# Reading a minibinder interface on a metallo-beta-lactamase domain protein, one replacement at a time

Target, a metallo-beta-lactamase domain-containing protein from a marine metagenome: MFITHSHFDHIKYIEDLRDQFPQLQLCGYYLPEEDFGVNHRGLTHHEIIPIGTEILTVLHTPGHYPDSICLWNKKDNCVFTGDTMFVGRTGRTIGAKSNISHLYNSIYETLLILPPQTIIYSGHHYGFKKSISLRENVRLSTFFQCTSEEEFMKVMEQFEKNRRI

Starting minibinder, 84 residues: SKEEEYMKLLVEYVKKMIESIDDEKELEKIKKEFEEKVEEIFKDENGVSVSAQFLKSENQLLIDTTLITEKRHMKFIFLYTKPN

Predicted structure:
Amino acid sequence: MFITHSHFDHIKYIEDLRDQFPQLQLCGYYLPEEDFGVNHRGLTHHEIIPIGTEILTVLHTPGHYPDSICLWNKKDNCVFTGDTMFVGRTGRTIGAKSNISHLYNSIYETLLILPPQTIIYSGHHYGFKKSISLRENVRLSTFFQCTSEEEFMKVMEQFEKNRRI
Amino acid sequence: SKEEEYMKLLVEYVKKMIESIDDEKELEKIKKEFEEKVEEIFKDENGVSVSAQFLKSENQLLIDTTLITEKRHMKFIFLYTKPN
Repeated sequence: MFITHSHFDHIKYIEDLRDQFPQLQLCGYYLPEEDFGVNHRGLTHHEIIPIGTEILTVLHTPGHYPDSICLWNKKDNCVFTGDTMFVGRTGRTIGAKSNISHLYNSIYETLLILPPQTIIYSGHHYGFKKSISLRENVRLSTFFQCTSEEEFMKVMEQFEKNRRI
Repeated sequence: SKEEEYMKLLVEYVKKMIESIDDEKELEKIKKEFEEKVEEIFKDENGVSVSAQFLKSENQLLIDTTLITEKRHMKFIFLYTKPN
């Protein structure tokens, strides 16, 4: 009879993958249960990631989760917003590690200060959203027309009530 | 464990994405299949969010995955460069 371990070593899977693909870099990760103890390329706010002939600027956008980032391509006027911003709404703050105050600051102080023509590309399991600019997203949605954090909290609360129906 | 199942899926996902780097339609299919399999692993949990993104240039592929549940937050960003 073998005793199963409750602890799981995530690092071995990543190391095996990197051994198979020597050209593969790990650029950043977050695991709340464990310190991997493995050197990795950490990502900070406004850090530059070169990819091919393009440059991506890391934007730290906590709220949906504490280490959320967006990837801004200033040259191509686009931003990859993950689960922080979608067409017509924000990410939700119902998860255990979410924070609505952080999300407000990320939206209004980090994303909405980018050039208004910047095109958003969100990635989420709800399927592909049609790409629009930040300017158009503000025009479409009260999520992006708030004048205070308190107003934003009310918009988020109403959104959650309506989803349950 | 569900974490071990996720890491196995993630490794398979990254391998398939690298192997299909020149076929953007296949990349989208692989991403969708990964997200569906992850949602199945965590279907009995509340507050589950899975996100998979990729950016492709001629020679490089950036792969960004995030899993959030009430118990865990796992984010991996990989950059693959085709050999010369």

Proteins of this family are known for a histidine-rich motif that binds metal ions. The target site mixed several surfaces: a greasy stretch with I14, L17, L24 and L26, aromatic residues such as Y13, Y65 and F80, several histidines, and charged residues of both signs.

The starting binder had two helices followed by three strands. Helix 1 laid M7, V11 and V14 against target Y13, I14, L17 and L24. Strand 3 ran beside a target strand, its backbone paired with Q23, Q25 and C27, while F78 sat among I14, L17, L24 and L26. Strands 1 and 2 reached target loops and residues such as L56 and F80.

Everything here, structures and binding outcomes alike, was computed; nothing was measured in a laboratory. Each trial was compared with the working design, meaning the best one so far.

## Trial 1: L61G, I68K and I77A

Three strand residues changed together: L61 and I68 on strand 2 and I77 on strand 3. The variant was less likely to bind, by the model, and the working design stayed as it was. Before the change, I77 touched target C27 and its backbone paired with C27 and G28, I68 lay against Y65, and L61 had no lasting contact. The model could not place the variant reliably, so its new contacts are unknown. One inference is that the smaller A77 filled the space near C27 less well, but the three effects cannot be separated.

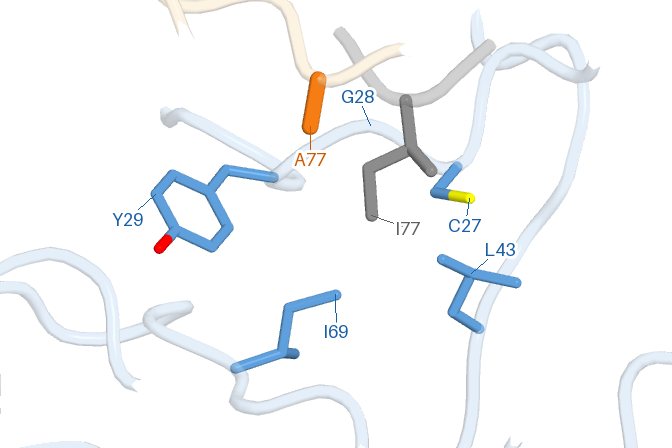
I77A beside target C27, G28 and I69, with the old side chain in gray, the new one in orange and the target's residues in blue. These views use one predicted model apiece and draw its polar contacts as dashes; some don't hold up in repeat predictions, and the text doesn't count them.

## Trial 2: F78Y

This single replacement was on strand 3, in the greasiest part of the interface. It scored below the working design, which was kept. F78 had been surrounded by target I14, L17, L24 and L26. No dependable placement emerged for Y78, but the chemistry suggests a reason: tyrosine adds a polar hydroxyl to a phenylalanine ring, and these neighbors offer it nonpolar company.

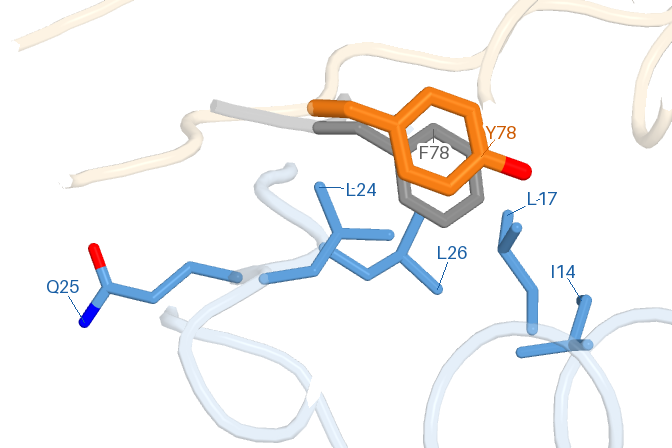
F78Y beside target I14, L17, L24 and L26.

## Trial 3: E28R, K31F and E39M

All three replacements fell on helix 2, at the edge of the interface. The predicted binding was about level with the working design, which did not change. E28 had only grazed target F128, and R28 ended up near K129, a residue of the same charge. Neither K31 nor E39 had a lasting target contact before or after. Elsewhere, binder E35 gained a hydrogen bond to target H125 while V14 lost its contact with L24. With so little touching the target, a small net effect is unsurprising.

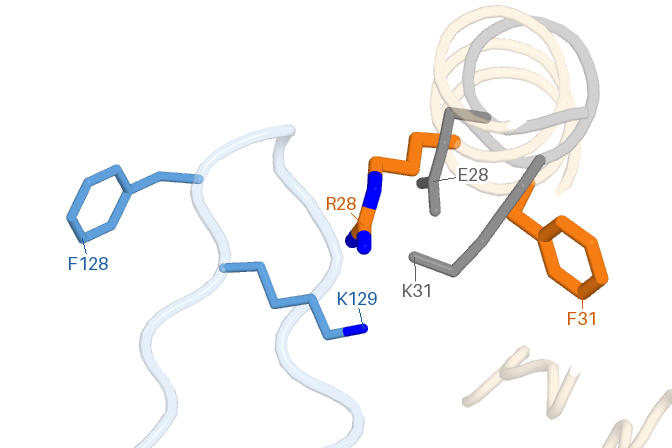
E28R and K31F near target F128 and K129.

## Trial 4: D64F

D64, on strand 2, had only brushed target L71. Putting phenylalanine there left the score essentially where it was, and the working design was retained. F64 did settle against L71, a sensible match of nonpolar surfaces. S49 also gained a hydrogen bond to target Y65, and K75 one to the backbone of D67. Against that, K15 lost its contact with L17 and its hydrogen bond to Q20, and H73 lost Y65. The gains and losses may have roughly cancelled.

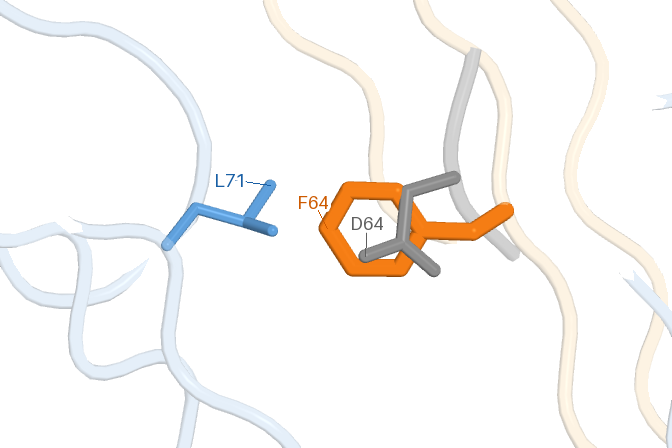
D64F beside target L71.

## Trial 5: V14A

Here a helix 1 residue facing target L17 and L24 was trimmed. The model saw no real difference, and the working design carried on unaltered. A14 kept only a slight touch on L17 and lost L24, as its smaller size would suggest. Other binder residues gained contacts: Q53 with target F80, L55 with I51, and I68 with H64. These may have made up for the lost bulk.

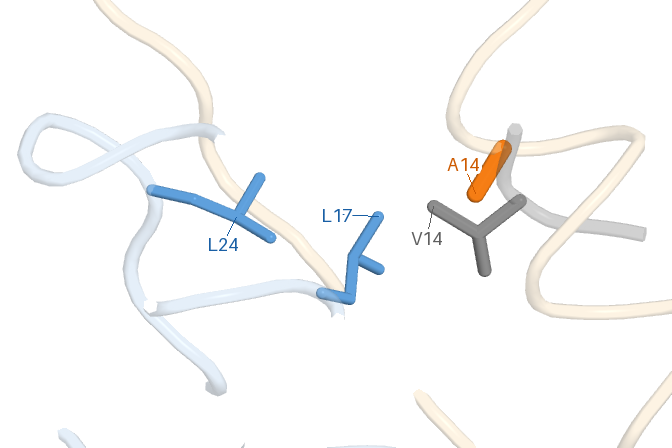
V14A beside target L17 and L24.

## Trial 6: E39R

This replacement reversed a charge on helix 2. The variant was more likely to bind, by the model, and became the new working design. Neither E39 nor R39 held a lasting contact with the target. Nearby changes were mixed: I68 gained target H64, while E4 lost its hydrogen bond to Y13. These contacts do not explain the improvement.

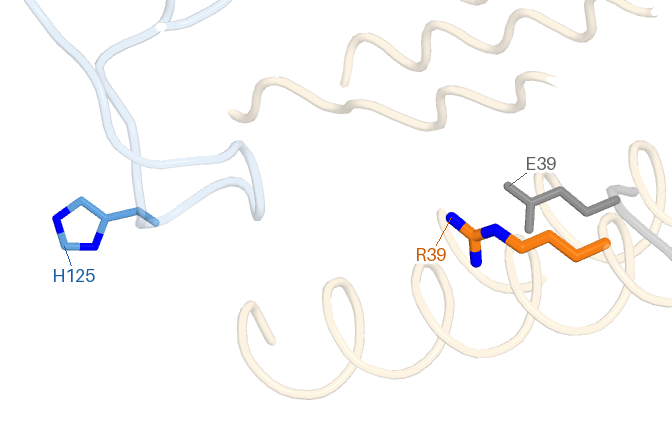
E39R near target H125.

## Trial 7: F54W, Q60L and L79T

One residue on each strand was replaced, starting from the design with R39. The result was far less likely to bind, by the model, and was not carried forward. In the working design, L79 on strand 3 touched target I51 and its backbone paired with Q25. Q60 touched I51 and hydrogen-bonded to the backbone of G52, whereas F54 had no lasting contact. The variant had no trustworthy placement. Leucine at 60 cannot make the hydrogen bond that glutamine's side chain made, which may be part of the cause, though the three replacements came together.

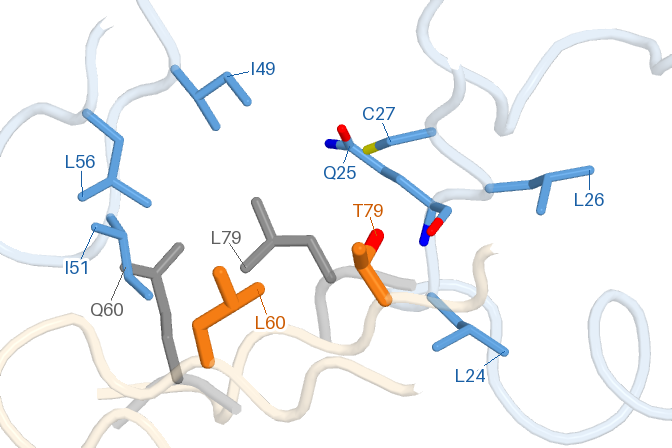
L79T and Q60L, laid onto the earlier design's pose, near target Q25, C27, I49 and I51.

## Trial 8: E28Q, K56Q and H73P

Two of these positions, 28 on helix 2 and 56 on strand 1, had no lasting target contact before or after. The third, H73 on strand 3, lay against target Y65. The trio scored below the working design, which remained in place. P73 still touched Y65, F76 gained F36, and V14 lost L24. Proline cannot offer the polar ring of histidine, a possible cost here, but the contacts alone do not settle the matter.

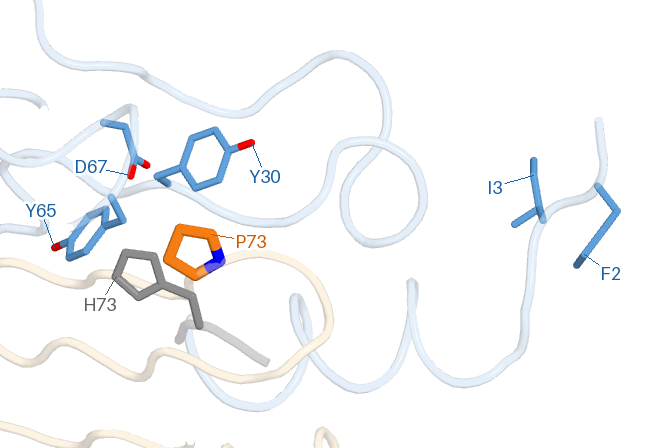
H73P near target Y30, Y65 and D67.

## Trial 9: V48Y

V48 sat on strand 1 without a steady target partner. Its replacement by tyrosine was less likely to bind, by the model, so the working design was unchanged. Y48 found no lasting partner either. K15 gained target Q20 and Q53 gained Y126, while V14 lost L24. Those shifts do not account for the drop; a large aromatic ring with no partner may simply have brought no benefit.

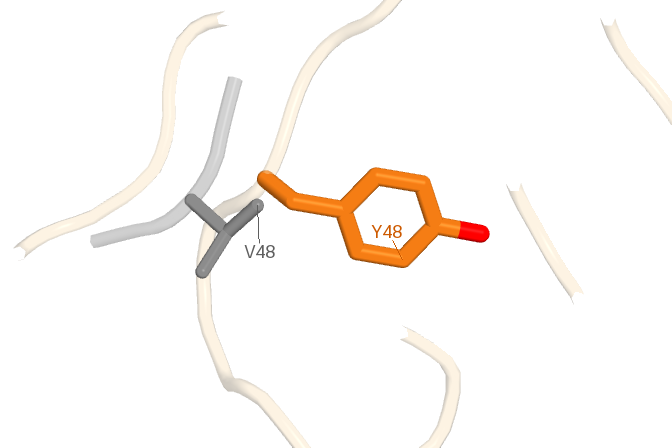
V48Y on the binder, with no target residue close enough to be drawn.

## Trial 10: K56R and D64F

D64F returned, now in the R39 background and joined by K56R on strand 1. The pair scored below the working design and was set aside. F64 lay against target F80 this time, two aromatic rings in contact, and R56 had no steady partner, like K56 before it. E4 gained a hydrogen bond to target Y13, and I77 touched G28. The listed contacts were mostly gains, so they do not explain the lower score.

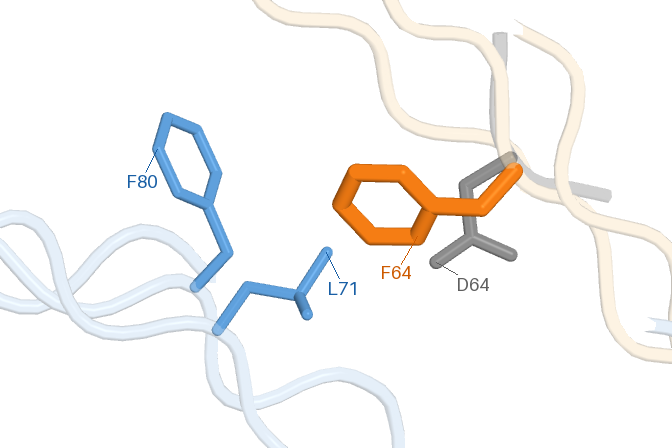
D64F near target L71 and F80.

## Trial 11: E3S, Q53N and L55F

One replacement was on helix 1 and two were on strand 1. Together they were less likely to bind, by the model, and the working design was kept. F55 held L55's contacts with target L56 and F80 and added I51. S3 still grazed H10, and N53 traded a slight touch on G82 for one on G123. However, V14 lost L24, and T81 lost its backbone pairing with Q23. A larger side chain at 55 may have disturbed the fit elsewhere, but no replacement was tested alone.

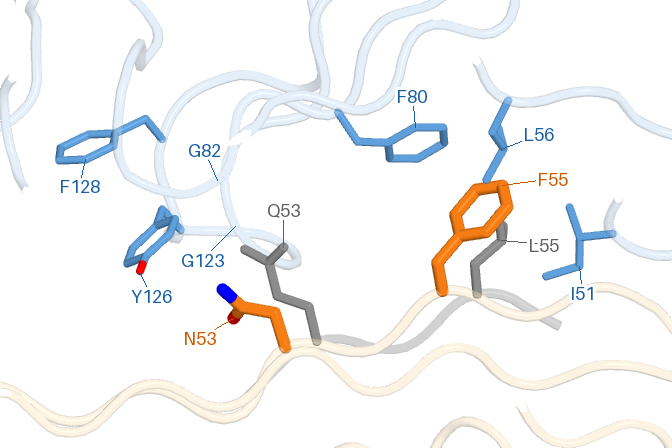
L55F and Q53N near target I51, L56, F80 and G123.

## Trial 12: G47D, V48Y and K75P

Two neighbors on strand 1 changed along with K75 on strand 3. The combination was far more likely to bind, by the model, and became the working design. The binder also shifted on the target. G47 had touched nothing steadily, while D47 formed salt bridges with target R92 and R163. Y48 now grazed H124, H125 and Y126, and R39 gained a hydrogen bond to H124. K75's slight touches on F2 and I69 disappeared, and L55 lost F80. An acid facing two arginines is a plausible source of the gain. Still, the three replacements arrived together, and V48Y alone had lowered the score in the earlier pose.

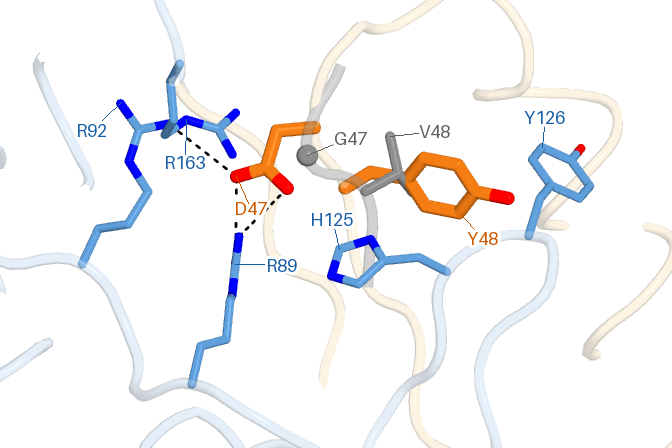
G47D and V48Y near target R89, R92, H125, Y126 and R163, with the old binder laid onto the new pose.

## Trial 13: L79Q

Leucine 79 on strand 3 gave way to a polar residue of similar size. The variant scored below the working design, which was not replaced. This happened despite apparent gains: Q79 kept its backbone pairing with target Q25, formed hydrogen bonds to R41 and to the backbone of P50, and touched I51. Meanwhile R39 lost its contact with H124 and L62 lost L71. Placing a polar amide near the nonpolar I49 and I51 may have cost more than the new bonds returned.

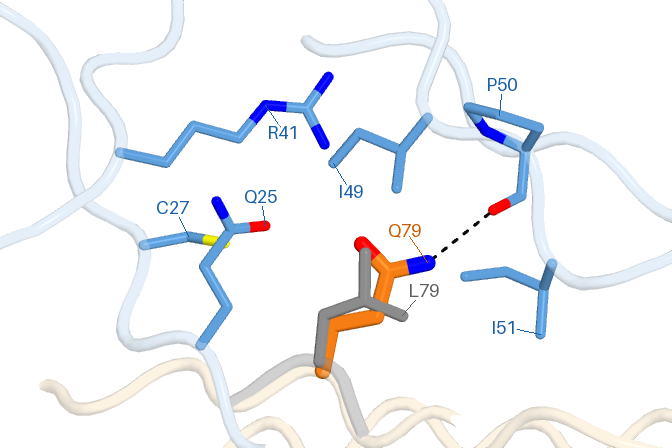
L79Q beside target Q25, R41, I49, P50 and I51.

## Trial 14: N46P, Y48E and Q53V

These replacements lay on strand 1 and the loop leading into it. The variant was far less likely to bind, by the model, and the working design stood. Q53 had touched target F80 and Y121; the smaller V53 kept only F80. E48 retained a slight touch on H124 but lost H125 and Y126, and P46 lost a faint contact with R163. R39 lost its hydrogen bond to H124, and V14 lost L24. Reduced reach at 53 may have contributed, though the shares cannot be divided.

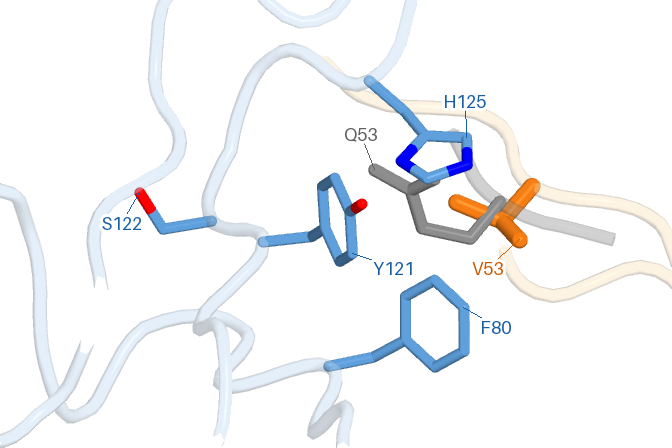
Q53V near target F80, Y121, S122 and H125.

## Trial 15: D64E, I68N and Y80V

Two strand 2 residues changed along with Y80, near the end of strand 3. By the model this variant fell far below the working design, which was kept, and it sat differently on the target. Y80 had touched target F21, Q23 and L24; V80 had no steady contact. N68 exchanged H64 and D83 for a hydrogen bond to H124, and E64 kept F80 but lost L71. Valine's smaller, nonaromatic side chain could explain the empty space near F21, but not necessarily the whole fall.

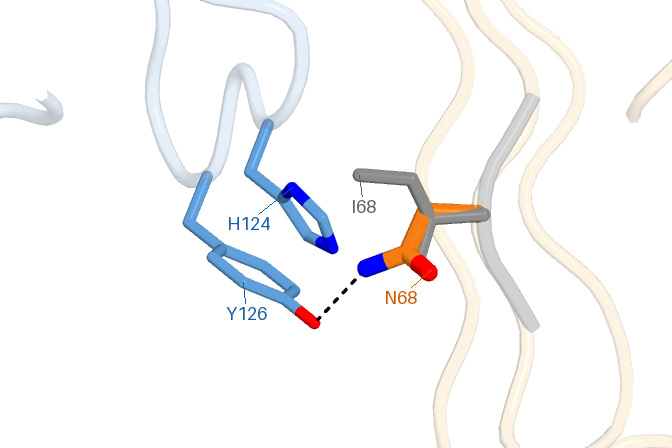
I68N near target H124 and Y126, with the old binder laid onto the new pose.

## Trial 16: K56R and L62A

K56 on strand 1 only grazed target I51, while L62 on strand 2 touched I51, L56 and L71. With both replaced, the design was more likely to bind, by the model, and became the working design. A62 kept I51 alone, and R56 had no steady contact. S57 gained a hydrogen bond to the backbone of T53 and a contact with G52, and V11 gained L17. V14 lost L24, K15 lost Q20, and M74 lost H10. The smaller alanine may have let the surrounding surfaces fit better, but the pair was not separated.

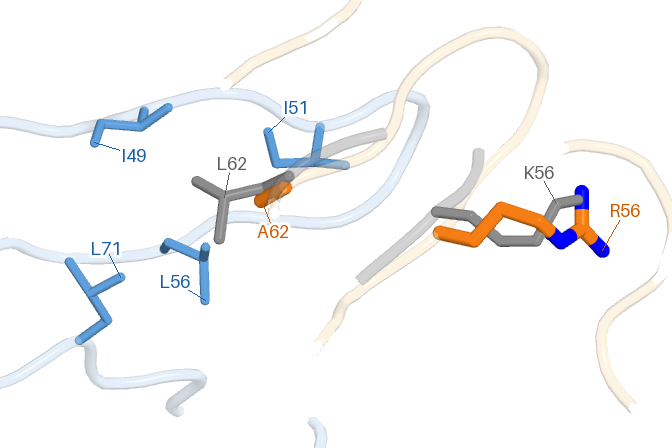
L62A and K56R near target I49, I51, L56 and L71.

## Trial 17: Q53R and T66L

One replacement added a positive charge on strand 1, and the other added nonpolar bulk on strand 2. The pair was far less likely to bind, by the model, leaving the working design intact. R53 still touched target F80 and Y121, and L66 rested more firmly against G82 and D83. But D47 lost its salt bridge with R89 and its contact with R163, and S49 lost F86. Weaker charge pairing around D47 is a likely part of the loss, although which replacement caused it is unclear.

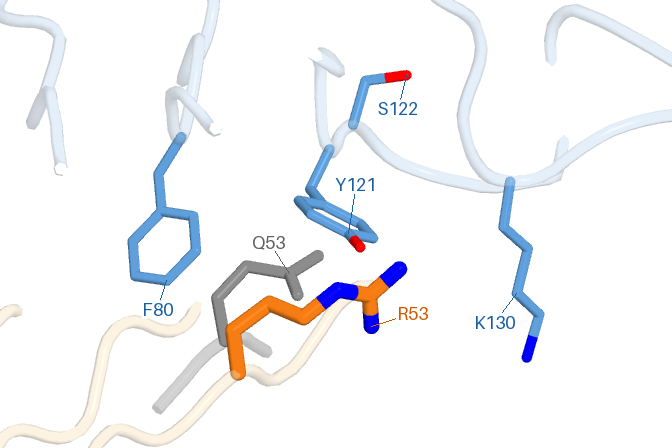
Q53R near target F80, Y121, S122 and K130.

## Trial 18: E19K, L55A and F78Y

This set spanned helix 1, strand 1 and strand 3. It scored far below the working design, which was retained, and the binder shifted. A55 exchanged target I51, E54 and L56 for F80. Y78 kept L24 and L26 and gained L17, but lost I14. K19 still only grazed F21, while K15 gained a salt bridge with D16. E4 lost its hydrogen bond to Y13, M7 lost I14, and D47 lost R89. The tyrosine hydroxyl again faced nonpolar neighbors, a reason that also fits the earlier F78Y trial, but here it was only one of three changes.

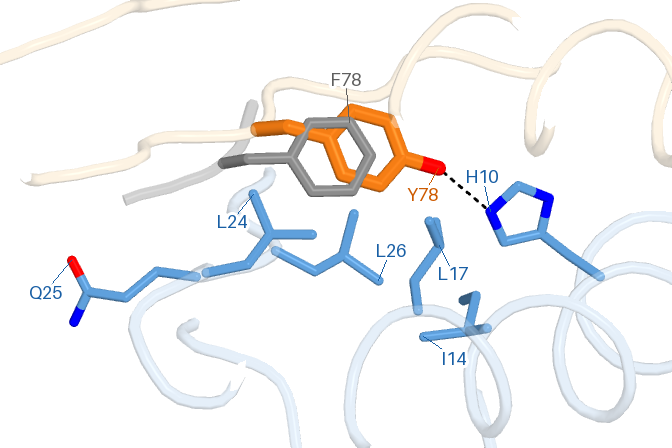
F78Y near target I14, L17, L24 and L26.

## The finished design

The best design was the one from trial 16, carrying E39R, G47D, V48Y, K75P, K56R and L62A. The model rated it far more likely to bind than the starting design, with a confident predicted interface.

Final binder: SKEEEYMKLLVEYVKKMIESIDDEKELEKIKKEFEEKVREIFKDENDYSVSAQFLRSENQLAIDTTLITEKRHMPFIFLYTKPN

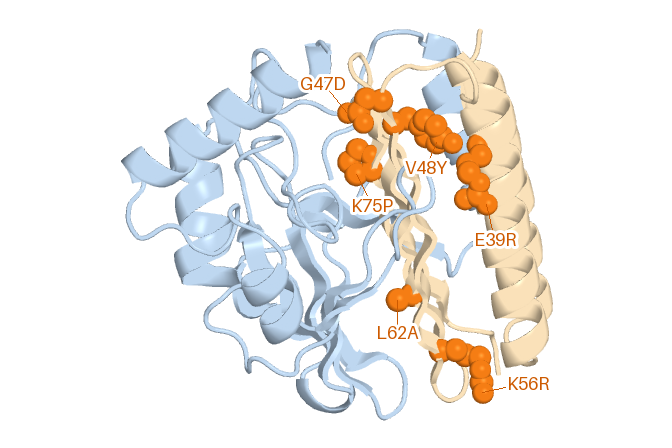
The whole final complex, with the target in pale blue, the binder in pale orange and the side chains that differ from the start as orange spheres.

## What this target wants from a binder

The predictions favor a nonpolar core on strand 3. Position 78 calls for phenylalanine, among target I14, L24 and L26: tyrosine scored lower there alone and again in a group. Position 79 favors leucine near C27 and I49, since glutamine lowered the score even while making new hydrogen bonds. I77 and Y80 also carry contacts, with C27 and I69 and with F21, Q23 and L24. Their smaller replacements lost, but only in groups.

On strand 1, an acid at 47 suits the arginines R89, R92 and R163. This is the clearest chemical match in the final interface, though D47 was never tested alone. Y48 came with it, and tyrosine there did not help by itself. Glutamine at 53 looks worth keeping beside F80 and Y121, because asparagine, valine and arginine all appeared only in losing groups. Leucine at 55 has similar, equally shared support.

Helix 1 lines M7 and V11 against Y13, while position 14 tolerated a smaller side chain. Alanine at 62 was acceptable alongside K56R, so more bulk is not always better. Phenylalanine at 64 found nonpolar partners without raising the score. Arginine at 39 was favored on its own, for reasons the contacts leave open.

What to avoid, on these predictions, is polar groups in the strand 3 core and changes that pull D47 away from its arginines. A new contact or hydrogen bond is not sufficient evidence of a better binder: several variants gained them and still scored lower.